# Side-chain preferences of a minibinder against succinate–CoA ligase subunit alpha

The target is the alpha subunit of ADP-forming succinate–CoA ligase, an enzyme of the citric acid cycle. Its site combines helices and neighbouring loops, where exposed proline and phenylalanine rings lie among charged side chains. Every structure here is predicted, and every binding outcome is inferred from those models rather than measured.

Target sequence: MILLNEKTRAIVQGITGRQGSFHTKKMLEAGTKIVGGVTPGKGGQEVHGVPVFDTVKEAVDETNANASVIFVPAPFAKDAVFEAMDSGIELIVVITEHIPVHDTMEFVNYAEDYGAKIIGPNTPGIASPKVGKLGIIPMEVLSEGNVGIVSRSGTLTYEVANQIKSFGVSTCVGIGGDPIVGLSYVDILKMFEEDKETEAVVLIGEIGGSAEERAAEYIKEMSKPVIAYIAGRSAPEGKRMGHAGAIIEGGKGTAKSKMEALKKAGAYVANSIIDIPKILEEIL

Starting minibinder, 87 residues: MTVLEKLAHNMRFSIRYVRNAVENIEEDPELLKDEEYFGDVGALLKYGEKLIKAAEQVPELADELEELKELYDALKKMYDEAKAKRY

Predicted complex (target, then binder):
């Protein structure tokens, strides 16, 4: 498993909000070590038995937290990420959608200086079935196993995870659907290549941008097999597919362009989701 | 960290949160119509008040205190105006 493991001790920033409270309950039910929550002005409260602090620094000092999942509203998200990084949090999962691109550029640019890894923004988060989840991935579509999943698609990730349930998942990572994200496909693929539990990786892409083509460059160097599926294959040029990162511009970001790059890199390109488990059966 | 260092740390982040809230609301006053955001601004103001009181007797934090007070007053005015419109 990568990033989320048995040493992970997480806080929830925005724990007192509707989504933060709801998903804290779900993460606890999944077995995740949620050790605290943070909402300025609400220190001393509890949410689902989890103590709430005014600041991330107070939470870290009291609980030895090393991860944070962020559910704060978009206008506060940048400040929440900087607070986590400055307090020594090593893994930051940014669920929040609609964060201004400039705000994302700021906190992503400084993450390395703070020694932090950022998943998202606009992600369902991360799940390692042996230990739980940070975010909103429904655990019922997952089982323990040896297939890594890396995706920037929201809805298809759950369907693919369910289709490969007989093989099981080591870690499922949503890198996020925004134009700028923290950890990239390449970053996640490197971690899966080194992970002893992961024997194959499913890469779920979408039309738009060039992230999958860049991932293909690294895939050429990998020893572990990659099965790729690209969503949005019938979208016309210039059409939005539900998030800003799915916009096709100037002949770049097409499903054809991405599939060609991935196939040339040695990935097994699936034509439909139901083909993914068939490919896995042949190569594992 | 010492007590002074912890207070300075918390004031620095409160200053960032309050400044950002003021700037965002100035650009989009509709943000205060959202119930969750409105509640979070209220909580931020409550915490800012605690920090201002703690720092009033700490000369080493006079610059931070002045900055936080200015931002707090600006945000509180926006908040109180929005609150009055809800009734």
């Amino acid at each position: 498993m990568i990033l989320l493991n048995e040493k992970t001790r997480a806080i929830v920033q925005g724990i007192t909000g509707r989504q933060g409270s709801f998903h804290t309950k779900k993460m606890l039910e999944a077995g995740t070590k949620i050790v605290g929550g943070v909402t300025p002005g609400k220190g001393g409260q509890e949410v689902h038995g989890v103590p709430v602090f005014d600041t991330v620094k107070e939470a870290v000092d009291e609980t030895n937290a090393n991860a944070s999942v962020i559910f704060v509203p978009a206008p506060f998200a940048k400040d929440a990420v900087f607070e986590a990084m400055d307090s020594g949090i090593e893994l930051i999962v940014v669920i929040t959608e609609h964060i201004p691109v400039h705000d994302t550029m700021e906190f992503v640019n400084y993450a390395e200086d703070y020694g932090a890894k950022i998943i998202g923004p606009n992600t369902p988060g991360i799940a390692s079935p042996k230990v739980g989840k940070l975010g909103i991935i429904p655990m019922e579509v997952l089982s323990e196993g040896n297939v890594g999943i890396v995706s920037r698609s929201g809805t298809l990730t759950y369907e693919v995870a369910n289709q490969i349930k007989s093989f099981g998942v080591s870690t499922c990572v949503g890198i996020g659907g925004d134009p700028i994200v923290g950890l990239s496909y390449v970053d996640i693929l490197k971690m899966f290549e080194e992970d002893k539990e992961t024997e194959a990786v499913v890469l779920i892409g979408e039309i738009g941008g060039s992230a999958e083509e860049r991932a293909a460059e690294y895939i050429k160097e990998m020893s572990k097999p990659v099965i790729a599926y690209i969503a949005g294959r019938s979208a016309p040029e210039g059409k939005r597919m539900g998030h800003a990162g799915a916009i096709i511009e100037g002949g770049k970001g097409t499903a054809k362009s991405k599939m060609e790059a991935l196939k040339k890199a040695g990935a097994y390109v699936a034509n439909s989701i139901i083909d993914i488990p068939k490919i896995l059966e042949e190569i594992l | 960290m010492t007590v002074l260092e912890k207070l300075a740390h918390n004031m620095r982040f409160s200053i960032r949160y309050v400044r950002n809230a003021v700037e965002n609301i100035e650009e989009d006053p509709e943000l205060l119509k959202d119930e969750e955001y409105f509640g979070d601004v209220g909580a931020l103001l409550k915490y800012g008040e605690k920090l201002i009181k703690a720092a009033e007797q700490v000369p080493e934090l006079a610059d931070e205190l002045e900055e936080l007070k200015e931002l707090y007053d600006a945000l509180k005015k926006m908040y109180d105006e929005a609150k009055a419109k809800r009734y």

In the starting model, binder helix 1 lies against the target's helical stretch from P75 to D86. Helix 2 touches target P75, while helix 3 covers target F76 and reaches the loops around P40 and D54. Each mutant is made from, and compared with, the best design so far, called the current lead.

## 1. Y37R

Introducing Y37R is predicted to lower binding sharply. Binder Y37, on helix 3, rests against target P75 and F76, whereas the arginine mutant cannot be placed reliably on the target. A flexible, charged chain is probably a poor substitute for a ring on this nonpolar patch, and Y37 stays.

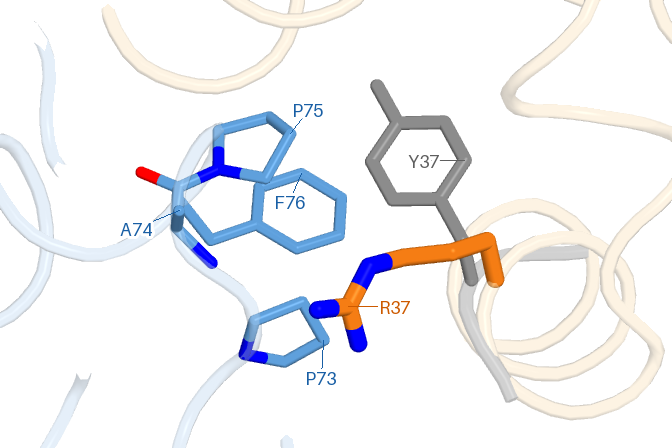
Y37R, laid onto the earlier design's pose, with the old side chain in gray, the new one in orange and target P73, A74, P75 and F76 in blue. Here and below, any dashes link polar atoms that lie close in one sampled model; some don't hold up in repeat predictions, and the text doesn't count them.

## 2. A43V

Following A43V, predicted binding is greatly reduced. Binder A43, on helix 3, touches target loop residue K42, and valine leaves the complex without a dependable model. Its branched side chain may need more room than the loop allows, so alanine is retained.

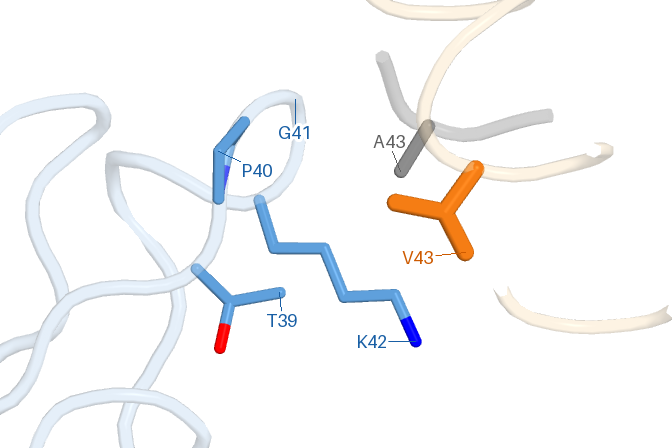
A43V beside target T39, P40, G41 and K42.

## 3. F13L

With F13L, modelled binding improves. On helix 1, phenylalanine contacts target F82, E83 and D86, while leucine sits against T55 and E83. Binder N10 also gains a hydrogen bond to target E58, and binder R16 leaves target F82. The smaller hydrophobic side chain may seat the helix better. This mutant becomes the current lead.

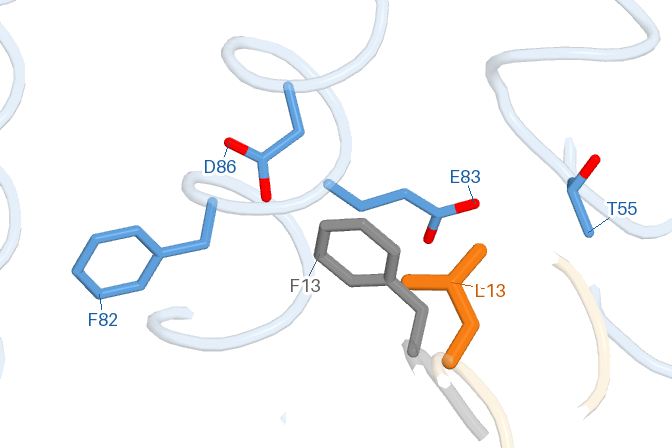
F13L with target T55, F82, E83 and D86.

## 4. L44K

The L44K mutant is expected to bind less well and is dropped. Both side chains reach target F76 from helix 3, but that ring gains contact with binder A21 and loses binder Y17. Lysine's methylene groups can cover the ring, though its charged tip probably suits these surroundings poorly.

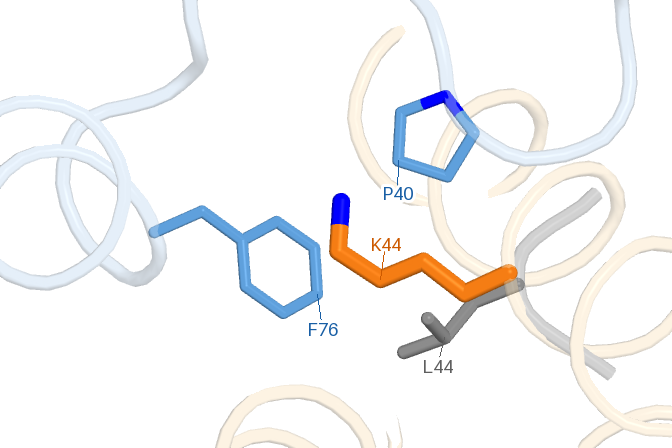
L44K near target P40 and F76.

## 5. N10A and Y17N

Together, N10A and Y17N are predicted to weaken binding severely. On helix 1, binder N10 hydrogen-bonds to target E58. Binder Y17 lies against target F76 and D79 and hydrogen-bonds to E83 and the backbone of D79 and A80. The mutant has no convincing bound arrangement. Asparagine probably lacks tyrosine's reach, but the two effects cannot be separated, and neither edit is kept.

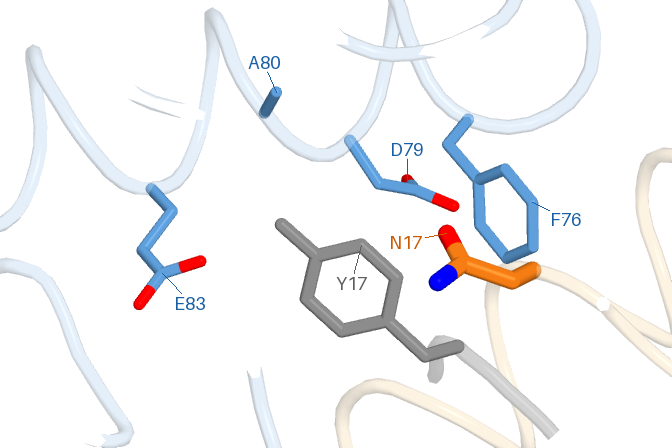
Y17N among target F76, D79, A80 and E83.

## 6. R16L

Introducing R16L is expected to lower binding substantially. In the current lead, this helix 1 arginine touches target D79 and forms a salt bridge with D86; with leucine, the binder's placement becomes uncertain. A wholly nonpolar side chain may be unwelcome between these carboxylates, so R16 remains.

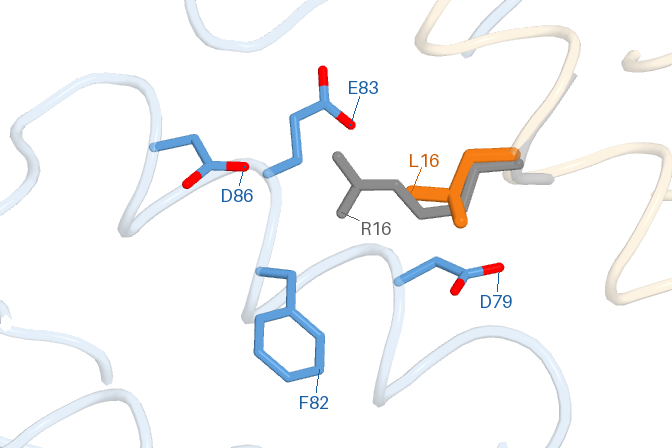
R16L facing target D79, F82, E83 and D86.

## 7. L13F and E36S

Following L13F and E36S, computed binding falls steeply. Binder L13 contacts target T55 and E83, while binder E36, on helix 3, only grazes target G17, R18 and P73. No reliable complex emerges for the mutant. Reversing the earlier leucine edit plausibly contributes, but serine's share is unknown. Both edits are discarded.

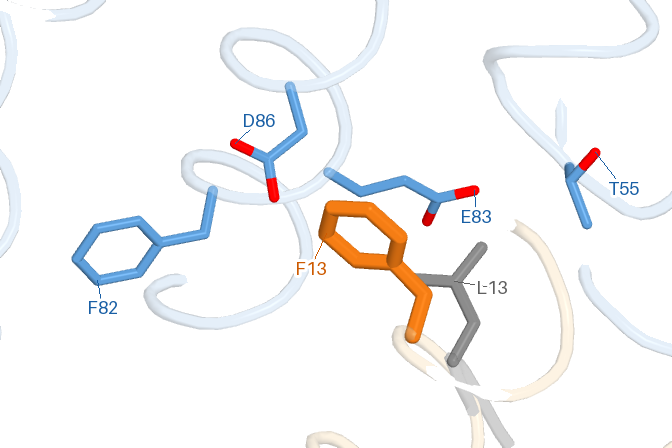
L13F beside target T55, F82, E83 and D86.

## 8. Y47K

With Y47K, predicted binding weakens greatly. Binder Y47, on helix 3, spans target P40, G41 and D54. Lysine keeps P40 and G41 but loses D54 despite their opposite charges, and binder D40 parts from target P73. These loops seem to favor a broad ring over charge pairing, and Y47 stays.

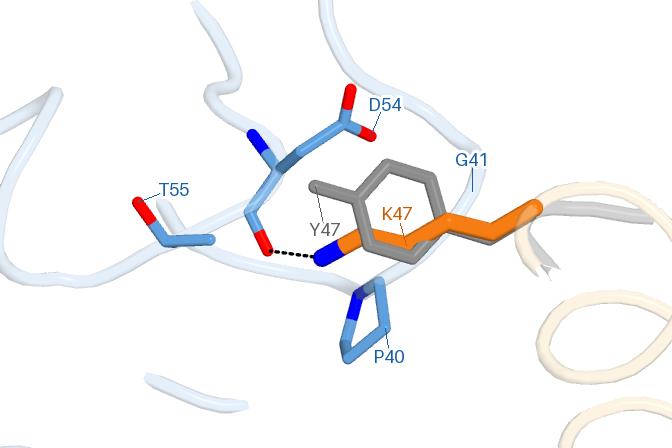
Y47K against target P40, G41, D54 and T55.

## 9. Y47R

The Y47R mutant is predicted to bind far worse and is rejected. Tyrosine's contacts with target P40, G41 and D54 give way to an unresolved binding mode. Even arginine's flat guanidinium group apparently cannot replace the uncharged aromatic ring.

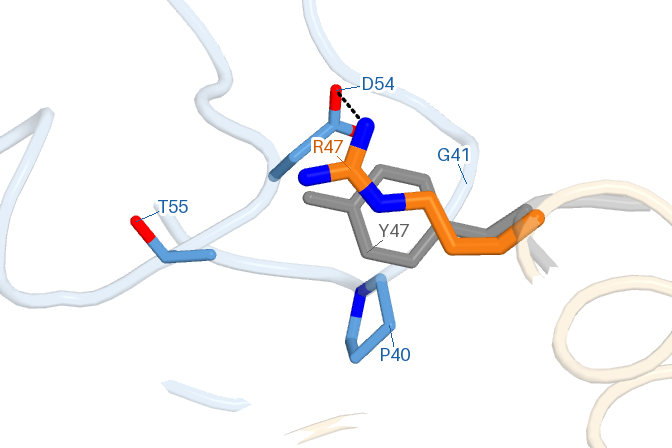
Y47R against target P40, G41, D54 and T55.

## 10. Y17I

In the computation, Y17I weakens binding drastically. The mutant finds no trustworthy position on the target. Isoleucine is hydrophobic, but it offers no ring to target F76 and no hydroxyl for hydrogen bonding around D79, A80 and E83. Either deficit could matter, and Y17 is retained.

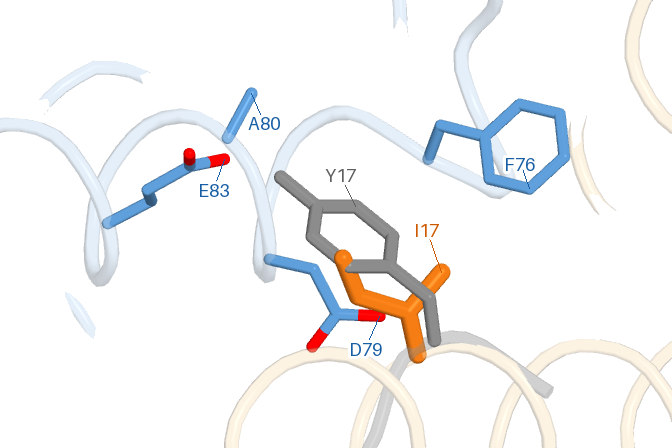
Y17I among target F76, D79, A80 and E83.

## 11. H9Y

Introducing H9Y is predicted to raise binding. Both rings meet target K57 from helix 1, and the gain comes despite binder N10 losing its hydrogen bond to target E58. Tyrosine may cover the lysine's aliphatic stem better, although the contacts alone do not explain the result. Y9 enters the current lead.

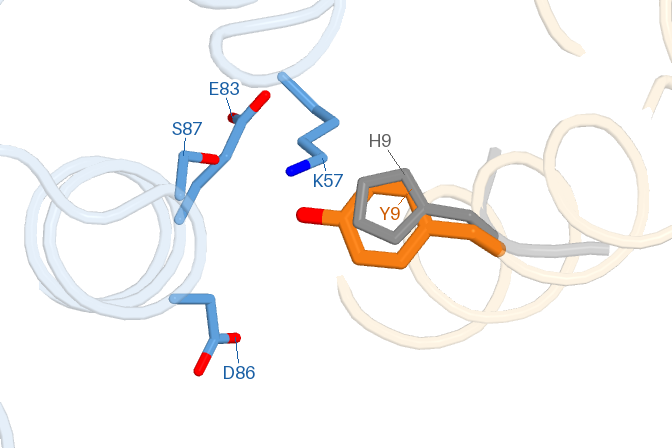
H9Y with target K57, E83, D86 and S87.

## 12. A21G

Following A21G, modelled binding is reduced. Binder A21 only brushes target F76, and glycine makes no lasting contact with the target. Removing the methyl group may loosen local packing or destabilize helix 1, since glycine is a poor helix former. A21 stays.

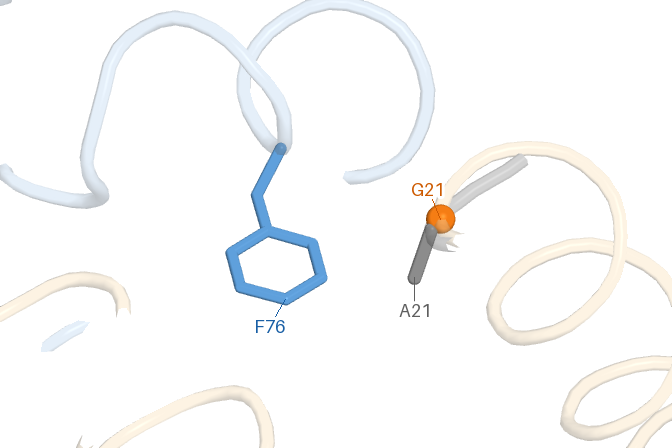
A21G near target F76.

## 13. N24W

With N24W, predicted binding improves. The helix 1 asparagine hydrogen-bonds to the backbone of target P75, whereas tryptophan lies against P75 and extends to P100. Binder N20 picks up a bond to that backbone. Proline rings pair well with aromatic faces, so the indole probably adds useful packing while N20 meets the polar need. The edit is carried forward.

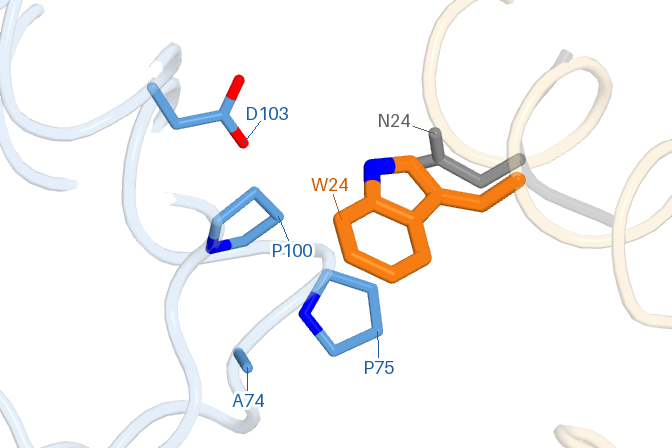
N24W beside target A74, P75, P100 and D103.

## 14. L13F

The L13F mutant is expected to bind worse and is set aside. Phenylalanine gives up target T55 for F82 and D86 while keeping E83. Binder R16 gains a salt bridge to target D79, and binder W24 reaches target A74. These additions do not compensate, again suggesting that leucine fits this position better.

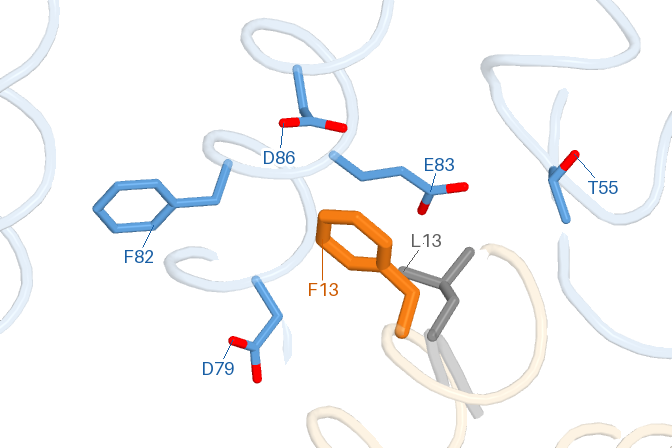
L13F with target T55, D79, F82, E83 and D86.

## 15. E36D and G48V

Together, E36D and G48V, both on helix 3, are predicted to strengthen binding. Binder E36 touches target G17, whereas the shorter D36 settles against target R18, forming a salt bridge and a hydrogen bond to its backbone. Binder position 48 has no persistent target contact before or after, but binder V41 now meets target F76. The charge pair may help, and replacing glycine may steady the helix; neither effect is isolated. Both edits join the current lead.

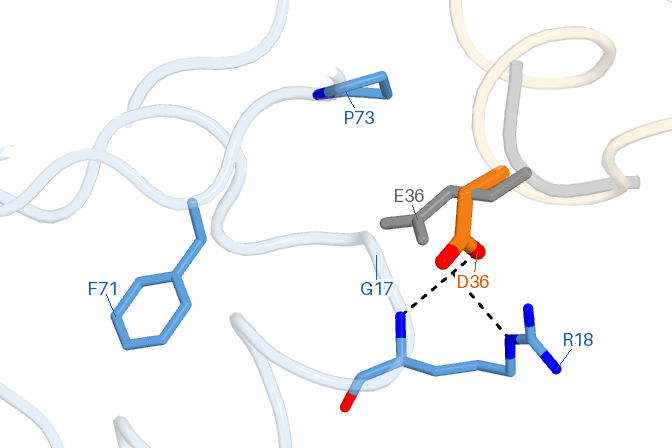
E36D near target G17, R18, F71 and P73.

## 16. Y9E

Introducing Y9E is expected to lower binding sharply. Binder Y9 now both rests on target K57 and hydrogen-bonds to D86, while glutamate holds no stable contact. Binder R16 gains a salt bridge to target D86, but this does not rescue the mutant. Loss of the ring and repulsion from nearby acids are plausible causes, and Y9 remains.

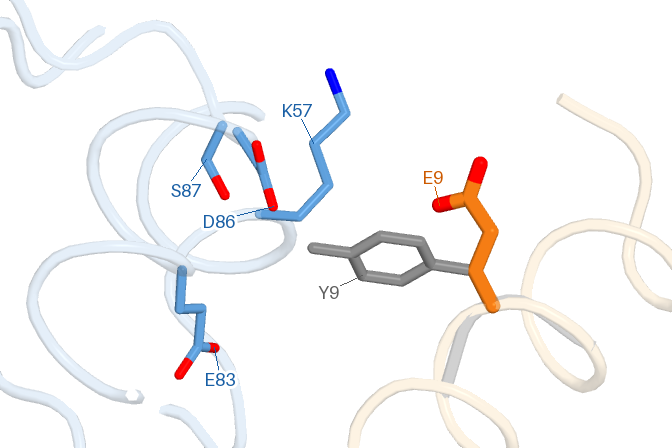
Y9E with target K57, E83, D86 and S87.

## 17. R16S

Following R16S, predicted binding is essentially unaltered. By now binder R16 only skims target D79 and F82. Serine hydrogen-bonds to D79, while binder Y17 loses its bond to that residue's backbone, perhaps an even exchange. Polarity may matter more here than positive charge, although leucine was tried in an earlier design. The current lead keeps R16.

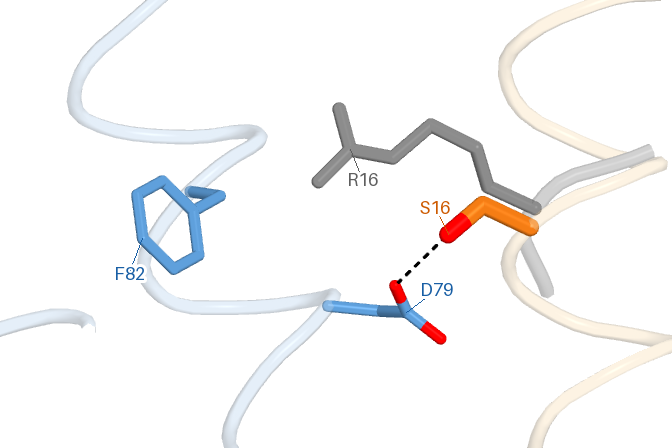
R16S beside target D79 and F82.

## The final design and what the target favors

The best design is mutant 15, which carries H9Y, F13L, N24W, E36D and G48V. It is predicted to bind far better than the starting design, and its interface is modelled with confidence.

Final sequence: MTVLEKLAYNMRLSIRYVRNAVEWIEEDPELLKDEDYFGDVGALLKYVEKLIKAAEQVPELADELEELKELYDALKKMYDEAKAKRY

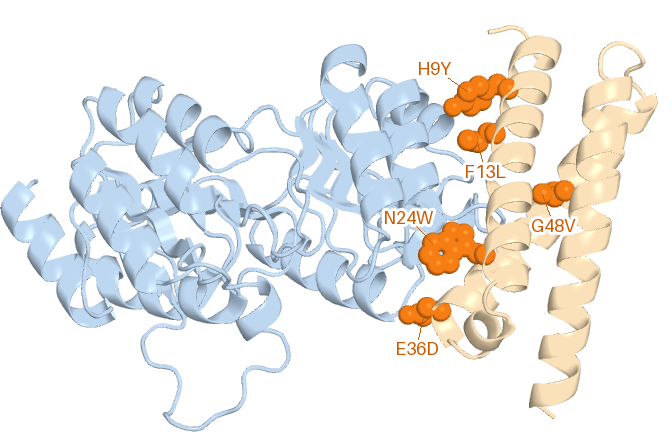
The final complex, with the target in pale blue, the binder in pale orange and side chains that differ from the start as orange spheres.

The predictions favor nonpolar cover for target P75 and F76, provided by binder W24, L31, Y37, V41 and L44, with W24 extending to target P100. Beside this patch, binder position 17 favors tyrosine, which combines ring packing with hydrogen bonds around target D79, A80 and E83. Binder N20 adds bonds to target P75 and D79.

Farther out, the models prefer tyrosine at binder position 9 against target K57, leucine at 13 against target T55, and tyrosine at 47 over the target's P40 loop. Binder D36 pairs with target R18, though its benefit is seen only alongside binder V48.

The predictions argue against charged replacements at binder positions 9, 37, 44 and 47, added bulk at 13 and 43, and glycine at 21. Binder position 16, facing the target's acidic helix, appears to accept a long or short polar side chain but to disfavor leucine.